Interviewer: The target is an exonuclease domain-containing protein from unclassified Candidatus Epulonipiscium.

Target sequence: MDKYVVLDIESTGTKPTESEIIEIGALYIQDNQIVKKFNTFVKPTQSIPSYVTNITGIQDEWVKFAPDISKVLPKFISFCEDAVLVGHNITLFDYRILKANAIKLNLDFNFKIIDTLLIARSGLKHLESRKLGDLCTFYNINLTNAHRAYSDALATYYLLLNLHKDFGEDNPDLFIPKQVNWKIPKPK

Starting minibinder: MKEKYVEMLENALDVYELEKAMKQVLKQMGVSEEKAKRVMDKLDIQDQIEGNDSEELLDKYIEAL

In silico complex, binder last:
């Protein structure tokens, strides 16, 4: 029986060594059921750039009293247990930022992943866009709070179910968990 | 020069940016547009990122030229 964690993060940027996580949303899936949830803000060391607030809606005052990454990340790693991590573009985005922050905190972070963007790129080649929002439209998934971590994680879970329904029997290799070896860029 | 190319690949934010970055690297190396297209078609970059770091990925594309 597969155990997996569908996740999404919001961060102050996109570069793993410079970005600070400001929100983590995740669903622990076991036996095709959501069995526990992780949904928290994270206090950054600096103000959230206005560009990020414009996209996510996350305000400085929402994160001002949140726990910092040194408190949140160990709890999130414990939440994940030995599960496979699932996310949309997790390979080049979420995993790298989580790993970079884990390294800074001297925490072990080593998980196999399933990336719904890569599955969609393989199975839905005819679509013009495979961004999460556009795939949600394609599959009639209601995405109520786009760019909020838990909402995007929940949408990614439903996207995974639709992708598996469409491609799981004929293309099971798309759903085999993969090792991530993609290096974290060195700090400037 | 190899370090610059590796950095270009590492800066990609998704698989589509990574594909563009590899095309740009091959162009900067002096690979013809026709030969670069042939290699990119032969090696789907999505299939090559599993189990490889950025330097190993670059080496695979150079070897396939």
């Amino acid at each position: 029986m597969d155990k997996y964690v569908v996740l999404d993060i919001e961060s102050t940027g996109t570069k793993p060594t410079e970005s600070e996580i400001i929100e983590i949303g995740a669903l622990y899936i076991q036996d095709n059921q959501i069995v526990k949830k992780f949904n928290t803000f994270v206090k950054p060391t600096q103000s959230i750039p206005s560009y990020v607030t414009n996209i996510t809606g996350i305000q400085d005052e929402w994160v001002k009293f949140a726990p910092d990454i040194s408190k949140v990340l160990p709890k999130f790693i414990s939440f994940c247990e030995d599960a496979v991590l699932v996310g949309h573009n997790i390979t080049l985005f979420d995993y790298r930022i989580l790993k970079a922050n884990a390294i800074k905190l001297n925490l072990d972070f080593n998980f196999k992943i399933i990336d719904t963007l890569l599955i969609a790129r393989s199975g839905l080649k005819h679509l013009e866009s495979r961004k999460l929002g556009d795939l949600c439209t394609f599959y009639n998934i209601n995405l109520t709070n786009a760019h909020r971590a838990y909402s995007d994680a929940l949408a990614t879970y439903y996207l995974l179910l639709n992708l598996h329904k469409d491609f799981g029997e004929d293309n099971p290799d798309l759903f085999i968990p993969k090792q991530v070896n993609w290096k974290i860029p060195k700090p400037k | 020069m190899k370090e610059k190319y590796v950095e270009m690949l590492e800066n990609a934010l998704d698989v589509y940016e990574l594909e563009k970055a590899m095309k740009q690297v091959l162009k900067q190396m002096g690979v013809s547009e026709e030969k670069a297209k042939r290699v990119m078609d032969k090696l789907d970059i999505q299939d090559q990122i599993e189990g490889n770091d950025s330097e190993e990925l670059l080496d695979k594309y150079i070897e396939a030229l």

Designer: Every structure and binding outcome here is computed rather than measured.

Interviewer: The first edit is E10Q, in the binder's first helix, where Glu10 makes a backbone hydrogen bond to the target's Arg96. What happens?

Designer: Predicted affinity falls, so the starting design stays. The variant has no reliable placement on the target. Glutamine could make the same backbone bond, so the negative charge may matter near Arg96.

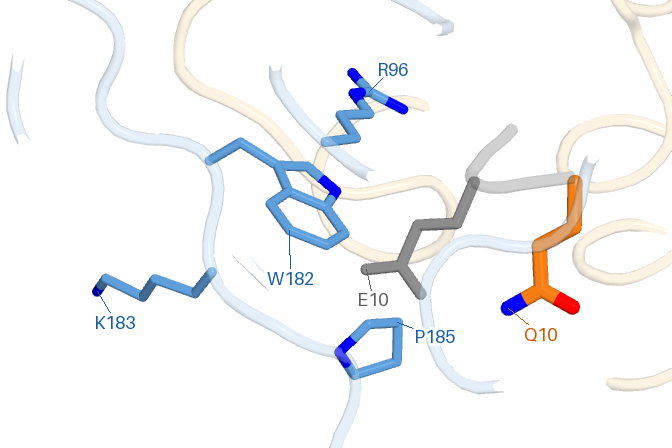
E10Q, with the old side chain gray, the new one orange, and target residues Arg96, Trp182, Lys183 and Pro185 blue. Here and below, any dashes link polar atoms that lie close in one sampled model; some don't hold up in repeat predictions, and the text doesn't count them.

Interviewer: What about A12H? The binder's Ala12 sits in a loop and only grazes the target's Leu92 and Arg96.

Designer: It is a large predicted loss, and the binding position becomes uncertain. Such faint contacts don't explain that, though the loop may lack room for a histidine ring.

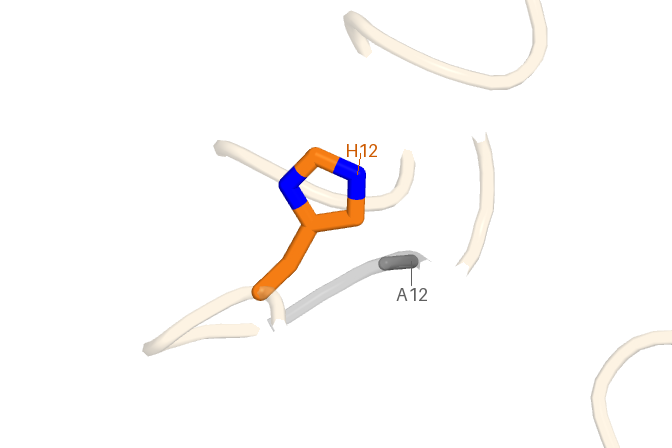
A12H, with no target residue close enough to be drawn.

Interviewer: In the binder's second helix, Val15 rests against the target's Leu118 and Arg121. How does V15F fare?

Designer: It scores far below the starting design, with no convincing bound arrangement. Both residues are hydrophobic, so the likely problem is fitting a bulky ring against that target helix.

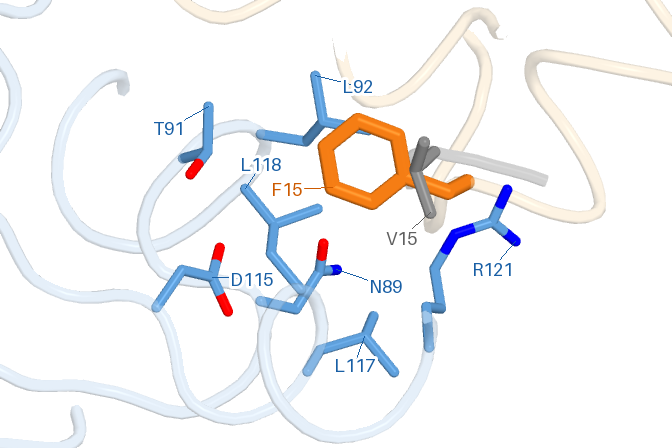
V15F among target residues including Leu117, Leu118 and Arg121.

Interviewer: D53R reverses the charge of a binder loop residue that lies against the target's Lys183 and forms a salt bridge with it. What follows?

Designer: The modelled interface deteriorates sharply, leaving no trustworthy contacts to read. Arginine presumably turns an attraction to the lysine into repulsion.

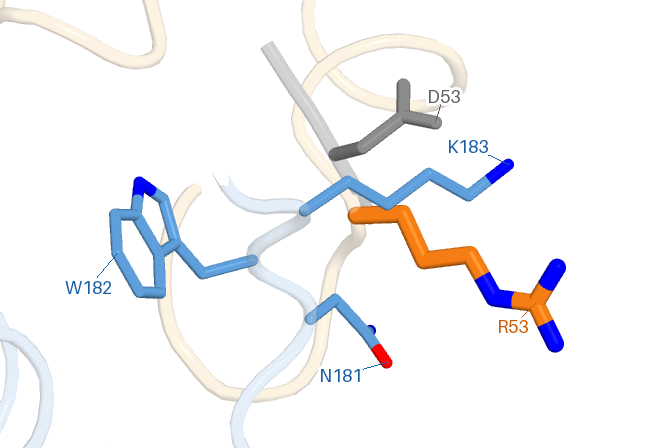
D53R beside target residues Asn181, Trp182 and Lys183.

Interviewer: Q46Y and I49A come together in the binder's fourth helix. Gln46 touches the target's Leu118 and Arg121, and hydrogen bonds to Arg121, Ser122 and the Leu118 backbone. Ile49 brushes the target's Thr91, Leu118 and Trp182. What is the result?

Designer: The pair is expected to reduce affinity greatly, and no clear docking emerges. Tyrosine may disrupt glutamine's hydrogen bonds, while alanine removes hydrophobic surface, but neither edit can be singled out.

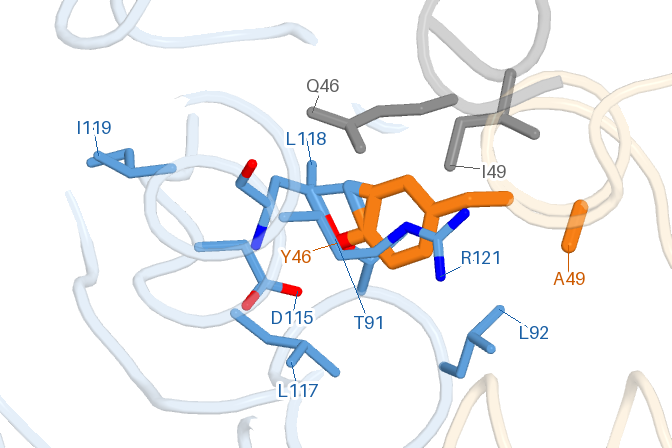
Q46Y and I49A with target residues including Thr91, Leu118 and Arg121.

Interviewer: And Y16K? In the binder's second helix, Tyr16 leans on the target's Arg121 and hydrogen bonds to its Arg130.

Designer: Predicted affinity falls steeply, so the start remains the best design so far. The new contacts are uncertain, but a positive lysine near two arginines is probably repelled.

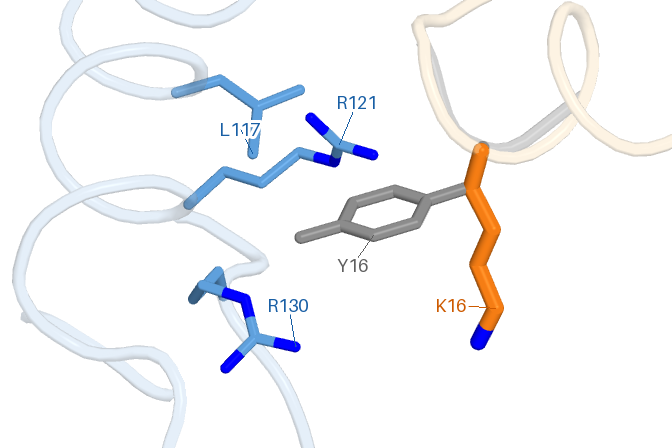
Y16K laid onto the earlier design's pose, with target residues Leu117, Arg121 and Arg130.

Interviewer: Glu50, in the binder's fourth helix, lies along the target's Lys178 and forms a salt bridge with it. What does E50L do?

Designer: It brings a predicted gain and is carried forward. The binder shifts, and Leu50 still touches Lys178 while making backbone-to-backbone hydrogen bonds with the target's Asn181 and Trp182. The binder's Tyr16 gains packing against the target's Leu117 and Arg130, as does its Ile49 against Thr91. In exchange, the binder's Leu18 leaves the target's Leu92 and Trp182, and its Gln46 loses the bond to the Leu118 backbone. Leucine may suit the lysine's hydrocarbon stem and let the backbones pair.

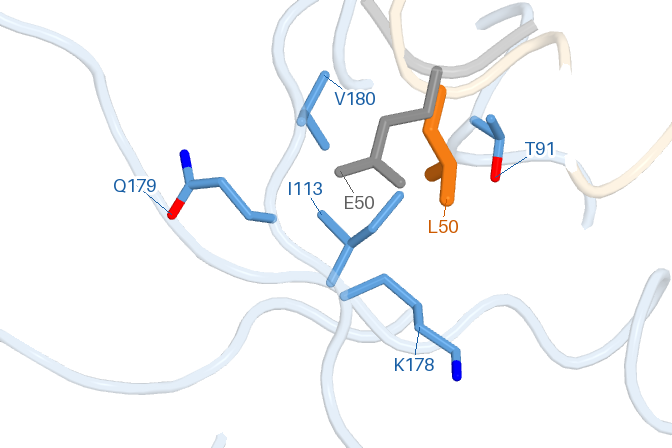
E50L, with the old binder laid onto the new pose, near target residues including Ile113, Lys178 and Val180.

Interviewer: The binder's loop residue Leu13 contacts the target's Thr14 and makes a backbone hydrogen bond to its Asn89. How does L13K compare?

Designer: It scores below the best design so far. Lysine keeps both interactions, so the contacts don't explain the drop.

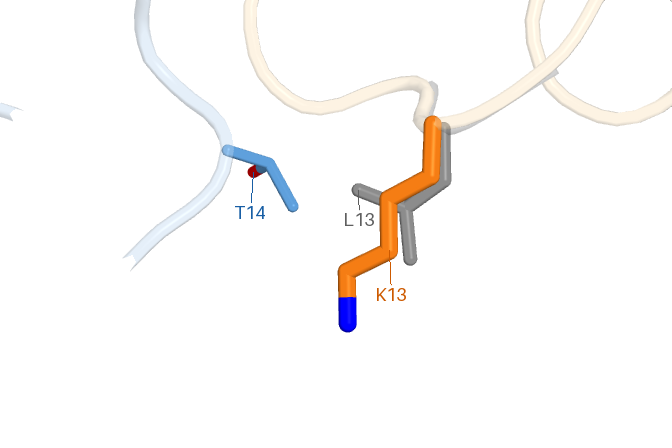
L13K beside target residue Thr14.

Interviewer: Next door in that loop, Asp14 only skims the target's Asn89, Leu92 and Leu117. What comes of D14E?

Designer: A large predicted loss. Glu14 settles against Leu117, while the binder's Tyr16 loses its contact there. The charge is unchanged, so the extra length may be disturbing the neighboring packing.

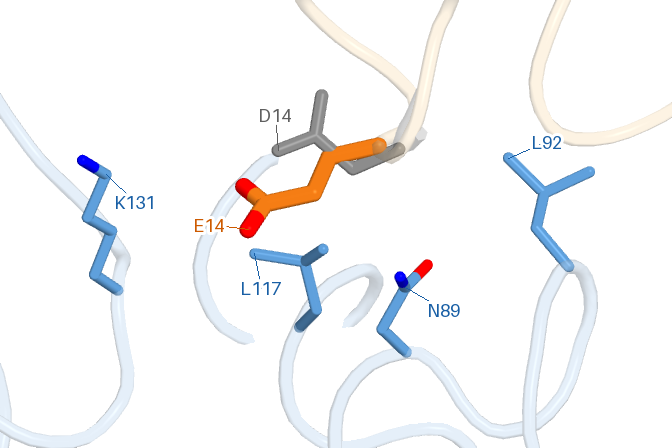
D14E with target residues Asn89, Leu92, Leu117 and Lys131.

Interviewer: M1N and D44P both alter binder loops. Met1 has no lasting target contact, and Asp44 forms a salt bridge with the target's Arg121. How does this variant do?

Designer: Predicted affinity rises, and both edits are kept. Neither new residue holds a contact with the target, and the binder's Gln46 loses its packing against the target's Leu118 and its hydrogen bonds to Arg121 and Ser122. The contacts don't account for the gain. Proline might stiffen its loop, but the two edits aren't tested separately.

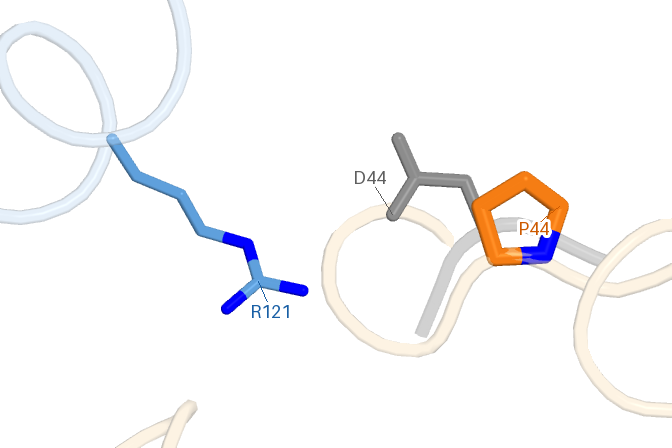
D44P near target residue Arg121.

Interviewer: The binder's Tyr16 now lies against the target's Leu117, Arg121 and Arg130. What happens with Y16D?

Designer: The modelled interface improves, making this the best design so far. Asp16 stays against Arg121 and forms salt bridges with both arginines. The binder's Asp14, Val15 and Leu18 also gain contacts with the target's Asn89, Leu117 and Leu92, respectively. Together with the lysine result, this suggests that the arginine pair favors a negative partner.

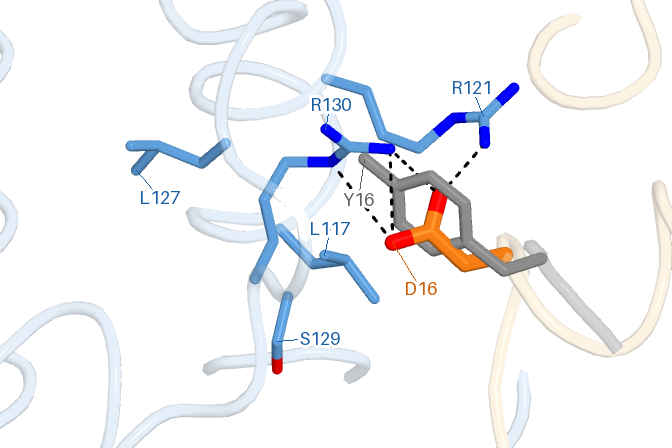
Y16D with target residues including Leu117, Arg121 and Arg130.

Interviewer: What about N52I? Asn52, in a binder loop, makes a backbone hydrogen bond to the target's Arg96.

Designer: That edit is expected to reduce affinity. The bond survives, so the cause isn't evident from the contacts. Perhaps branched isoleucine suits the loop's shape less well than asparagine.

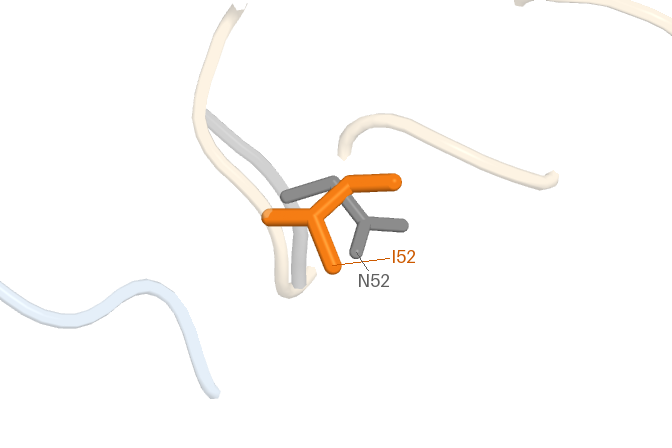
N52I, with no target residue near enough to appear.

Interviewer: V15K and I49W change the binder's second and fourth helices. Val15 nestles against the target's Leu117, Leu118 and Arg121. Ile49 touches the target's Thr91 and Leu92, with a backbone hydrogen bond to Arg96. Where does the pair land?

Designer: It scores far below the best design so far and cannot be placed with confidence. Lysine may bury a charge beside leucines and an arginine, and tryptophan may be too big. Either or both could be responsible.

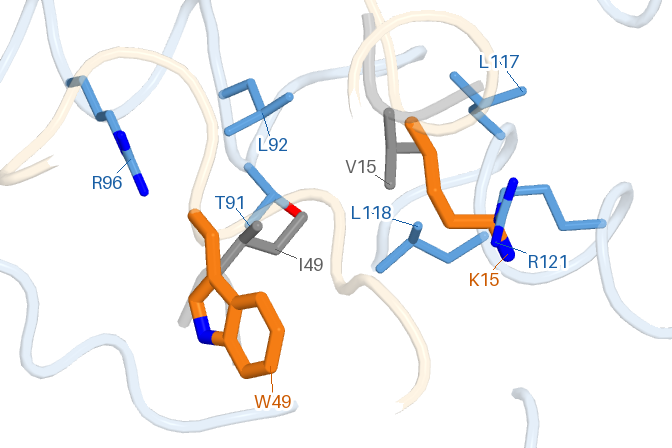
V15K and I49W laid onto the earlier design's pose, with target residues including Thr91, Leu92, Leu118 and Arg121.

Interviewer: L13K appears again, on the current binder, where Leu13 still touches the target's Thr14 and bonds through the backbone to its Asn89. What is the outcome here?

Designer: Predicted affinity is about unchanged, and leucine stays. Lysine keeps the backbone bond but loses the Thr14 contact. Given the earlier drop, its effect seems to depend on the surrounding design.

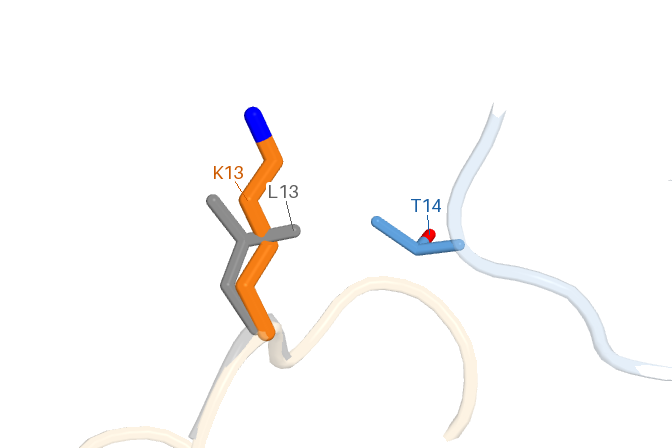
L13K next to target residue Thr14.

Interviewer: The binder's Asp14 now sits against the target's Asn89 and Leu117. What does D14S give?

Designer: A predicted loss. Serine makes only glancing contact with those residues and the target's Leu92, although the binder's Val15 gains a backbone hydrogen bond to Asn89. That bond apparently doesn't make up for the lost packing or charge.

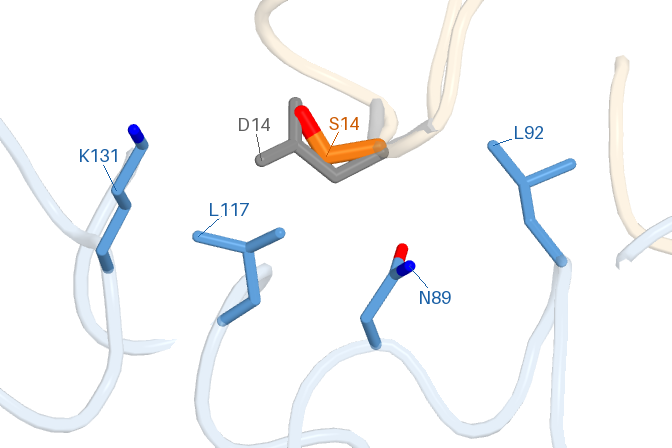
D14S with target residues Asn89, Leu92, Leu117 and Lys131.

Interviewer: And D14Y, replacing the same aspartate against the target's Asn89 and Leu117?

Designer: The modelled interface deteriorates, so aspartate stays. Tyrosine keeps both contacts and also reaches the target's Lys131, so added contact alone isn't enough. With glutamate and serine also scoring lower, this position probably favors a side chain that is both short and negative.

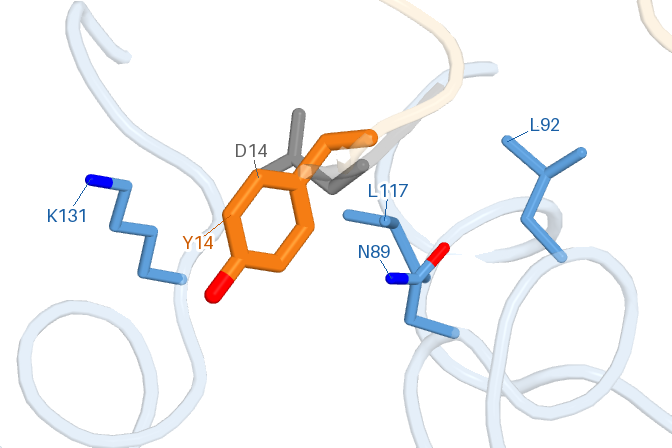
D14Y with target residues Asn89, Leu92, Leu117 and Lys131.

Interviewer: Which design is best overall?

Designer: The one carrying M1N, Y16D, D44P and E50L. It scores far above the start, and its interface is predicted with confidence.

Final sequence: NKEKYVEMLENALDVDELEKAMKQVLKQMGVSEEKAKRVMDKLPIQDQILGNDSEELLDKYIEAL

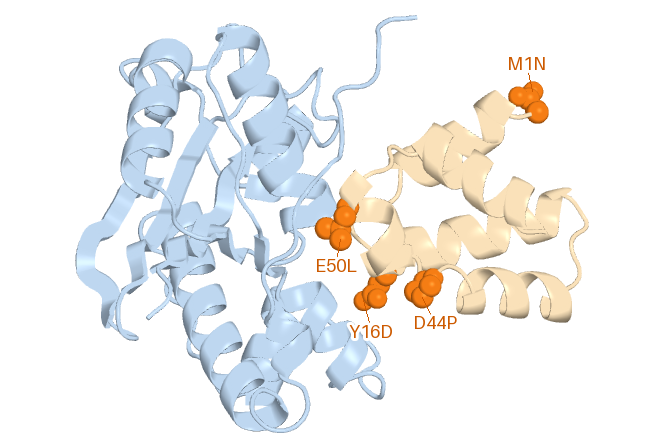
The final complex, with the target pale blue, the binder pale orange, and side chains that differ from the start as orange spheres.

Interviewer: What does this target want from a binder?

Designer: The predictions favor acidic side chains facing its arginines. The binder's Asp16 pairs with the target's Arg121 and Arg130, and its Glu19 adds a salt bridge to Arg121. In the final model, the binder's Gln46 again hydrogen bonds to that arginine and touches the target's Leu118.

They also favor moderately sized hydrophobic residues on the binder: Val15 against the target's Leu117 and Leu118, Leu18 against its Leu92, Ile49 against its Thr91 and Leu92, and Leu50 along its Lys178. Backbone hydrogen bonds complete the fit, linking binder position 13 to the target's Asn89, positions 49 and 52 to its Arg96, and position 50 to its Asn181 and Trp182.

On the binder, the predictions argue for keeping Glu10, Asp14 and Asn52, and for avoiding positive charge at 16 or 53 and bulky rings at 12 or 15. Not every salt bridge needs preserving, since those at 44 and 50 both disappear in variants with higher predicted affinity.